Mutations in a minibinder against a Thermogemmatispora protein-tyrosine-phosphatase

The site on this Thermogemmatispora protein-tyrosine-phosphatase posed a mixed chemical problem. A binder had to cover nonpolar helix surfaces and a loop phenylalanine while accommodating polar backbone groups and acidic side chains nearby. All structures and outcomes described here were computed rather than measured, so every binding effect is a prediction.

Target sequence: MAVVRGLYTVDLLKDQRLSIMGHPAGGALLEQAIKMLRSAGVDVLVSLLTGEEIEEIGLQREAQTCQEQGLRYFHFPIPDLQGPPLDGEIQDLLSELYELLCAGQHIAIHCRLGIGRSAMIAAGLLVRAGYSVPLAVGLLSSARGCFVPQTPTQLEWIEALERYYRQQGLPFLDDA

Starting minibinder, 64 residues: QSPLEIVEELKDLNQEMFKEFVKEFIKAAKKGDSEENEEEFRKKYRIFMEIYQILQELIEKLKQ

Predicted starting complex, target first:
């Protein structure tokens, strides 16, 4: 698999593939950026950018480009520095991404810089997969080489998600 | 040395200390000794993150 700069693949405890990244190059460079992700073995791309950010960066054709190149695409816009409601549409996204993760798909999650929203949702996916918050955050921070997620509010969101799942009886790796 | 340069150096030091902290936590987690360390990780992680936020705010103020 080709190495892509800015694609930060997490060294997970299970044989599964998850990465975080900043936004791909937009506009005229978008097709090549997506091709490079495919060459690196990415199967699923998740964008957390708002519509305003998509227009600013030139990613209006991201979904179409992914479809044309056989890369599965999800768009779940999250305002910067915030977390989505725990009992809303985020659960559908996390459940679907978890199924893809278990099926051996390589999921890459991007926001603007790959340190805030993408790390928060990637941590949320790991919590959905049974990782404790310290373990999820530690693995993502190690992969990115800096603090992730970006803010205490985002960390609190991940912690609230863990409590939400534990209260529902979701099995965690530390239950063994 | 300017105040901006001092604050930027403190930010870099905090990042380097954080990287070492994370490496040690992951090493312990891979050995299966992570349970008692997770509460300590959570507390220290918040401190590193808060220091980073304060230093970023100072950098923004000093650039104005």
């Amino acid at each position: 698999m080709a190495v892509v700069r800015g694609l930060y693949t997490v060294d997970l405890l299970k044989d599964q593939r998850l990465s975080i990244m900043g936004h791909p190059a937009g506009g005229a460079l978008l097709e090549q950026a997506i091709k490079m992700l495919r060459s690196a073995g990415v199967d699923v791309l998740v964008s957390l950018l708002t519509g305003e950010e998509i227009e600013e960066i030139g990613l209006q054709r991201e979904a179409q480009t992914c479809q044309e190149q056989g890369l599965r695409y999800f768009h779940f816009p999250i305002p910067d520095l915030q977390g989505p409601p725990l009992d809303g549409e985020i659960q559908d996204l996390l459940s679907e991404l978890y199924e893809l993760l278990c099926a051996g798909q390589h999921i890459a999650i991007h926001c603007r810089l790959g340190i805030g929203r993408s790390a928060m949702i990637a941590a949320g996916l790991l919590v959905r997969a049974g990782y404790s918050v310290p373990l999820a955050v530690g693995l993502l921070s190690s992969a990115r080489g800096c603090f992730v997620p970006q803010t205490p509010t985002q960390l609190e969101w991940i912690e609230a998600l863990e409590r939400y799942y534990r209260q529902q009886g979701l099995p965690f790796l530390d239950d063994a | 040395q300017s105040p901006l340069e001092i604050v930027e150096e403190l930010k870099d030091l905090n990042q380097e200390m954080f990287k070492e902290f994370v490496k040690e936590f992951i090493k312990a987690a891979k050995k299966g000794d992570s349970e008692e360390n997770e509460e300590e990780f959570r507390k220290k992680y918040r401190i590193f993150m808060e220091i980073y936020q304060i230093l970023q705010e100072l950098i923004e103020k000093l650039k104005q």

Two binder helices formed the interface, and each step mutated the running best. Target residues are labeled as such; all others belong to the binder.

In step 1, modeling suggested that A29->P, K30->R and R42->K greatly hindered recognition. No reliable placement on the target emerged, so contacts could not be compared. K30 and R42 had formed salt bridges, and both replacements preserved their charge. A29 had only grazed target L135, but proline may have disrupted the first helix.

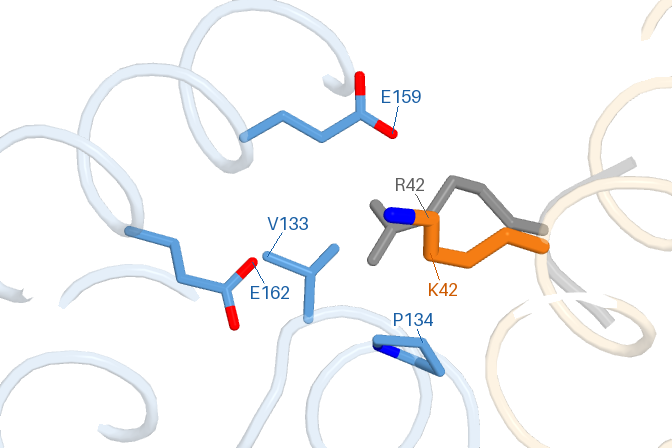
Binder R42->K beside target P134, E159 and E162, with the old side chain gray, the new one orange and target residues blue. These views use one predicted model apiece and draw its polar contacts as dashes; the text counts only contacts that most of the models share.

In step 2, introducing R42->Y and F48->Q increased predicted affinity, and both were kept. Tyrosine exchanged the salt bridges to target E159 and E162 for a hydrogen bond to E159 and broader packing against target V133, P134 and L155. Q48 still touched target F147. A ring with a polar tip plausibly suited this boundary between nonpolar and acidic surfaces, although neither mutation was tested alone.

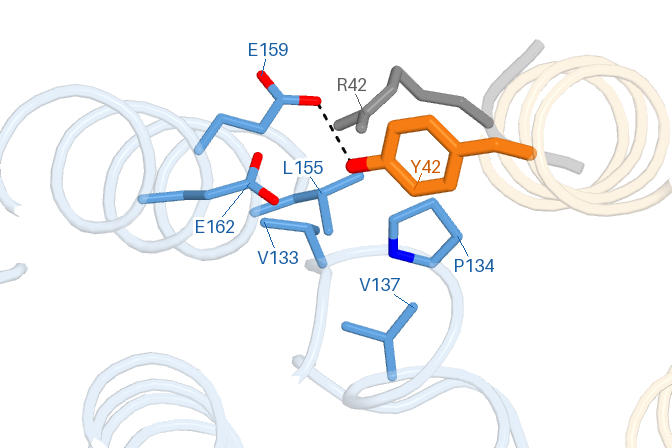
Binder R42->Y beside target V133, P134, L155 and E159.

For step 3, I26->L and M49->Y, the affinity prediction was an improvement over the running best, and both were carried forward. Leucine lay against target G138 and L139, as isoleucine had. Y49 retained methionine's contacts with target F147, P152 and L155 and added hydrogen bonds to the backbone of target P149 and T151. These bonds may have helped anchor the loop.

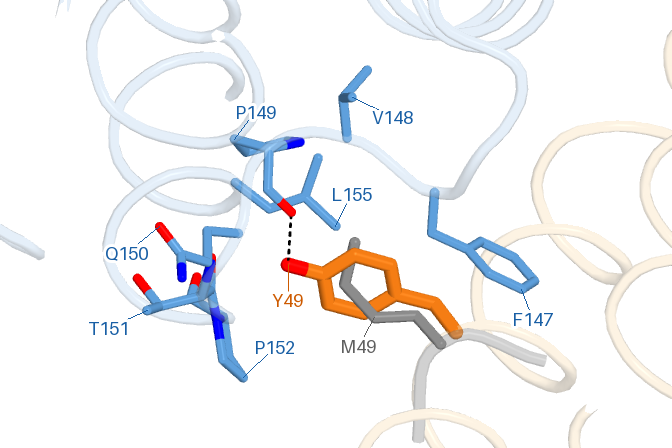
Binder M49->Y beside target F147, P149, T151 and P152.

In step 4, modeling suggested that F18->Y and E38->I hindered recognition. Y18 gained a hydrogen bond to target S141 but lost contact with target C146. I38 still touched target P134 but could not replace glutamate's hydrogen bond to target S132. Either loss could have outweighed the new bond.

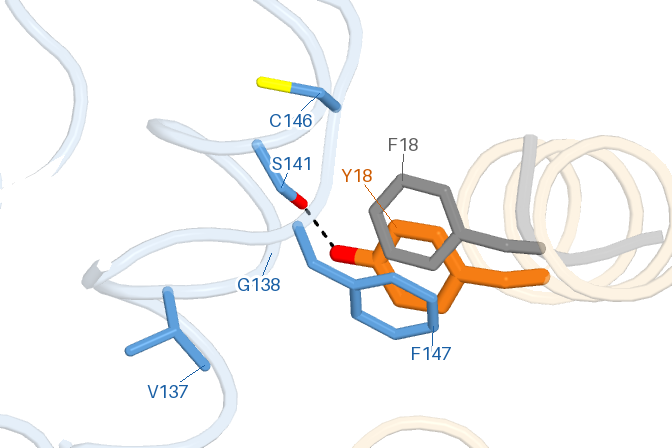
Binder F18->Y beside target S141, C146 and F147.

Introducing E38->L, R46->K and Y52->A in step 5 decreased predicted affinity. L38 gave up the bond to target S132 and rested against acidic target D174, a poor partner for leucine. K46 kept the salt bridge to target E159 but left target L155, while A52 still reached target F147. Lost hydrogen bonding and reduced packing were both plausible causes.

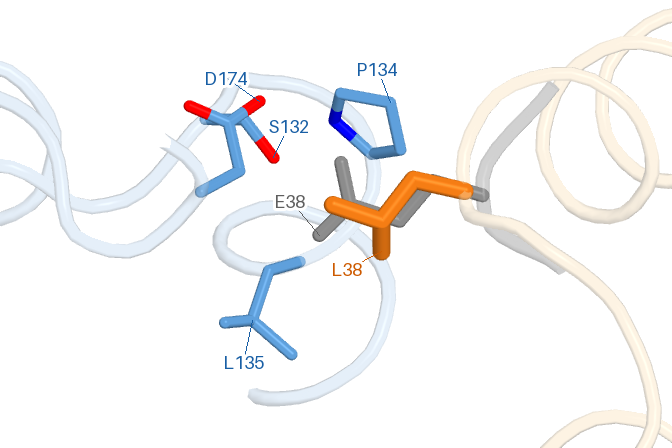
Binder E38->L beside target S132, P134 and D174.

For step 6, F25->T, L26->K and E38->R, the prediction was a steep decline in affinity. The binder shifted, T25 lost phenylalanine's packing against target P134 and L135, and K26 found no lasting partner. R38 formed a salt bridge with target D174 but approached like-charged target R166 and lacked the hydrogen bond to target S132. The new charge pair apparently could not offset these costs.

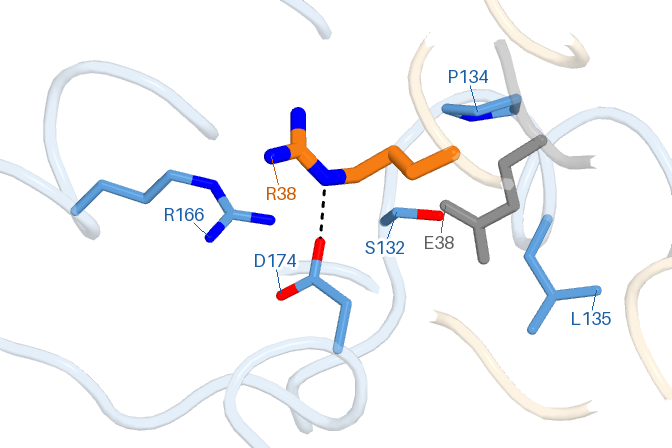
Binder E38->R beside target S132, R166 and D174.

In step 7, modeling suggested that Y45->S and Q53->W severely hindered recognition. Y45 had covered target V137 and F147 and bonded to the backbone of target V148, while Q53 had bonded to that of target Q150. The variant could not be positioned with confidence, so a cavity left by serine or crowding by tryptophan remained conjecture.

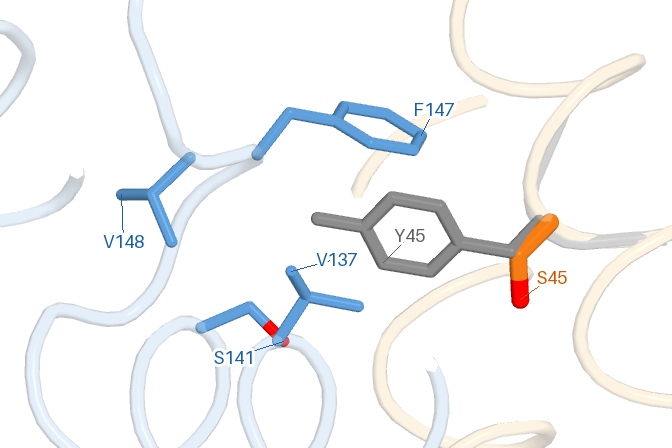
Binder Y45->S, laid onto the earlier design's pose, beside target V137, F147 and V148.

Introducing F18->V, A29->M and Y49->V in step 8 left predicted affinity about the same, and none was adopted. V18 retained only target F147 as a partner. V49 kept tyrosine's packing partners but lost its backbone hydrogen bonds. M29 made fuller contact with target L135, which may have compensated.

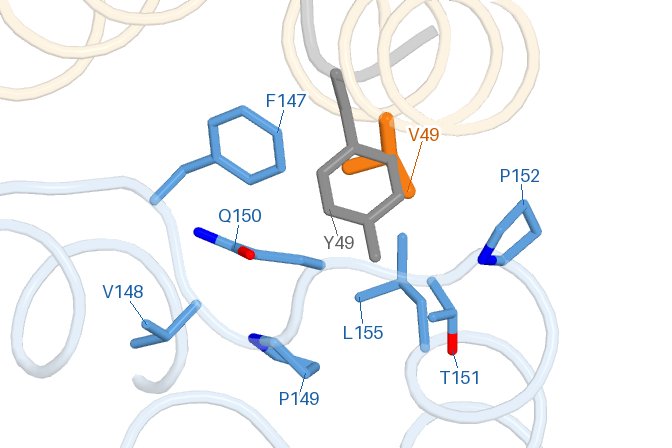
Binder Y49->V beside target F147, T151, P152 and L155.

For step 9, E38->Q and Y45->F, the affinity prediction showed no clear departure from the running best, which was retained. Glutamine preserved the bond to target S132, suggesting that position 38 did not need a charge. F45 lost the bond to target V148 but kept its packing and reached target L155, so the ring appeared to matter more than the hydroxyl.

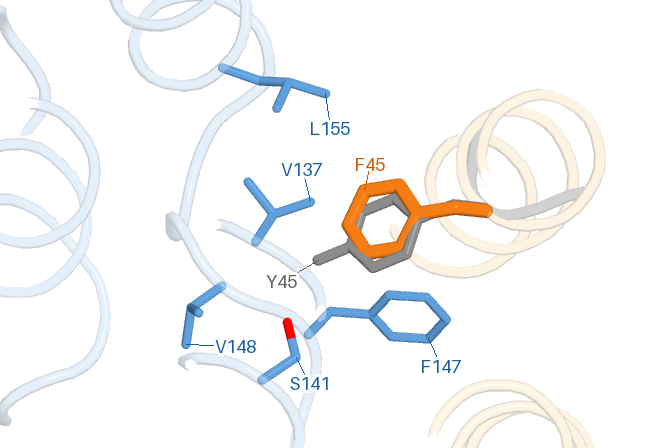
Binder Y45->F beside target V137, F147, V148 and L155.

In step 10, modeling suggested that F18->Y and R46->S strongly hindered recognition. Y18 touched only target F147. The short S46 lost arginine's salt bridge to target E159 and its contact with target L155, and neighboring Y42 and Y45 lost their hydrogen bonds. Leaving target E159 without these partners was probably costly, although Y18 may have contributed.

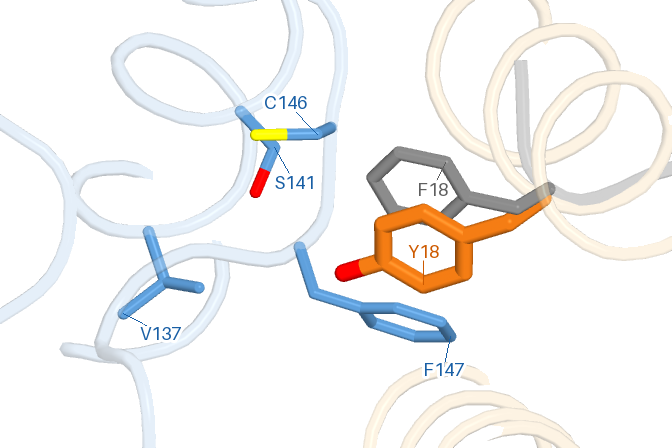
Binder F18->Y beside target V137, S141, C146 and F147.

Introducing K19->L, Y45->F and Q48->R in step 11 increased predicted affinity, and all three were kept. L19 settled against target G145, which lysine had only brushed; glycine's lack of a side chain permits such close approach. F45 packed against target V137 and L155 without tyrosine's backbone bond, and R48 maintained contact with target F147. Because F45 had brought no evident gain in step 9, positions 19 and 48 seemed the likelier contributors.

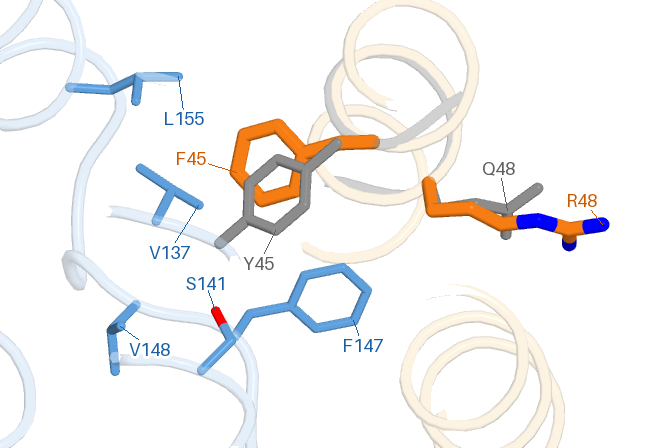
Binder Y45->F and Q48->R beside target V137, F147 and L155.

For step 12, I6->M and R46->K, predicted affinity stayed roughly level with the running best, and neither was kept. Position 6 had no persistent target contact in either form. Lysine preserved the salt bridge to target E159, suggesting that either basic residue could serve.

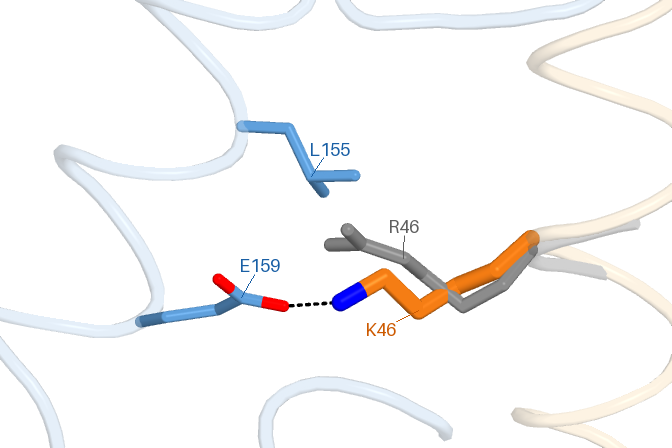
Binder R46->K beside target L155 and E159.

In step 13, modeling suggested that E38->L, R48->Q and E57->A hindered recognition. L38 lost the bond to target S132 and only skimmed the surface. Q48 still met target F147, and position 57 remained outside the interface. The missing bond offered the clearest explanation, though the reversion at 48 could also have mattered.

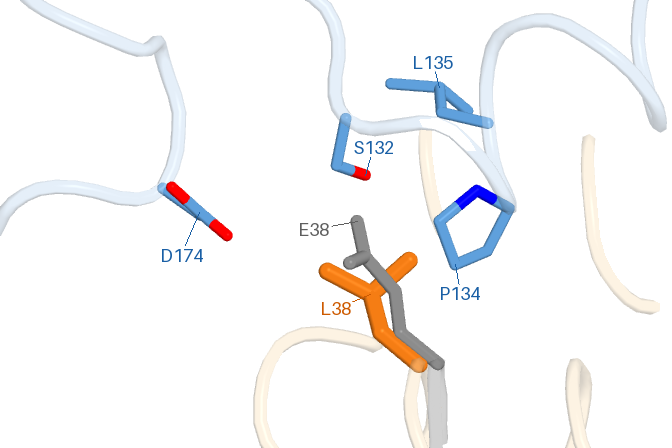
Binder E38->L beside target S132, P134 and D174.

Introducing P3->E and E38->L in step 14 decreased predicted affinity. Neither residue at position 3 engaged the target, whereas L38 again traded the bond to target S132 for contact with target D174. This strengthened the inference that glutamate's hydrogen bond outweighed its repulsion from that nearby aspartate.

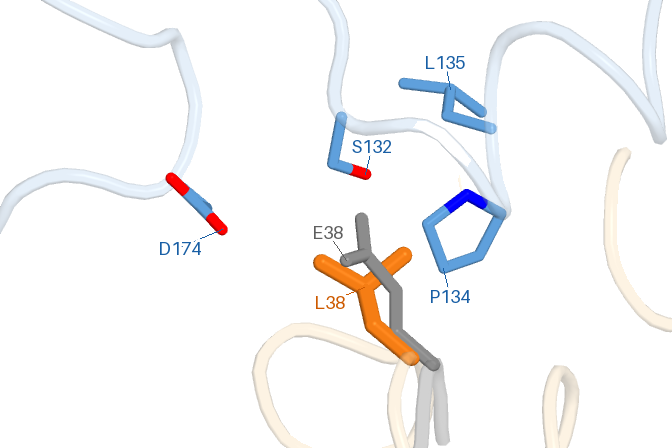
Binder E38->L beside target S132, P134, L135 and D174.

For step 15, F45->V and Y49->L, the prediction was a large drop in affinity. V45 touched target V137 but no longer reached target L155. L49 kept most of tyrosine's packing without its backbone bonds. Since those bonds had been lost with little net effect in step 8, removing the ring at 45, or both rings together, was the likelier cause.

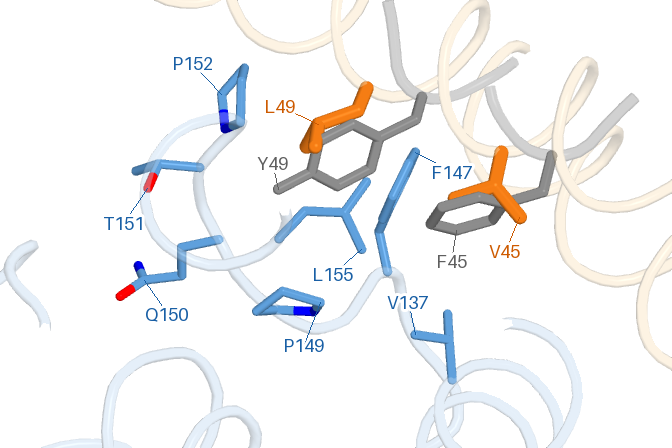
Binder Y49->L and F45->V beside target V137, F147, P152 and L155.

In step 16, modeling suggested that L19->S and F25->M greatly hindered recognition. Serine lost leucine's contact with target G145. M25 still met target P134 and L135, but F18, V22 and L26 each lost a packing partner. The first helix may have seated less well, although the contacts did not fully explain so large a decline.

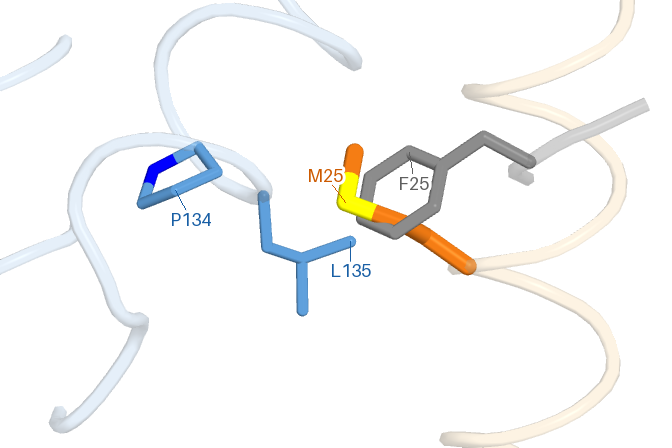
Binder F25->M beside target P134 and L135.

The overall best design came from step 11 and was predicted to bind far better than the start, with a confidently modeled interface. It carried K19->L, I26->L, R42->Y, Y45->F, F48->R and M49->Y.

Final sequence: QSPLEIVEELKDLNQEMFLEFVKEFLKAAKKGDSEENEEEFYKKFRIRYEIYQILQELIEKLKQ

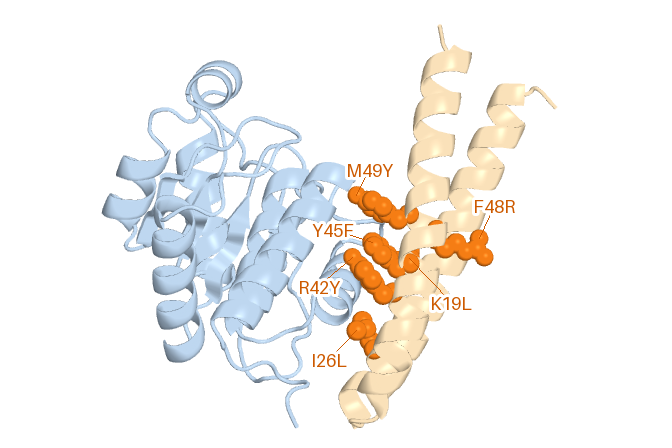
The whole final complex, with the target pale blue, the binder pale orange and side chains that differ from the start shown as orange spheres.

Because mutations came in groups, preferences at single positions remained inferences. On the first helix, the predictions favored a nonpolar face of F18, L19, V22, F25 and L26, spread along the target from P134 to F147. On the second, they favored tyrosine at 42 to pack and bond to target E159, an aromatic ring at 45 over target V137, and tyrosine at 49 against the loop backbone, although valine there was tolerated in one combination. R48 and Y52 helped cover target F147.

Among polar contacts, the predictions favored glutamate or glutamine at 38 to bond with target S132, and arginine or lysine at 46 to pair with target E159. They disfavored designs with leucine, isoleucine or arginine at 38, small side chains at 45 or 46, tyrosine at 18, serine at 19, loss of the ring at 25, lysine at 26 or proline at 29.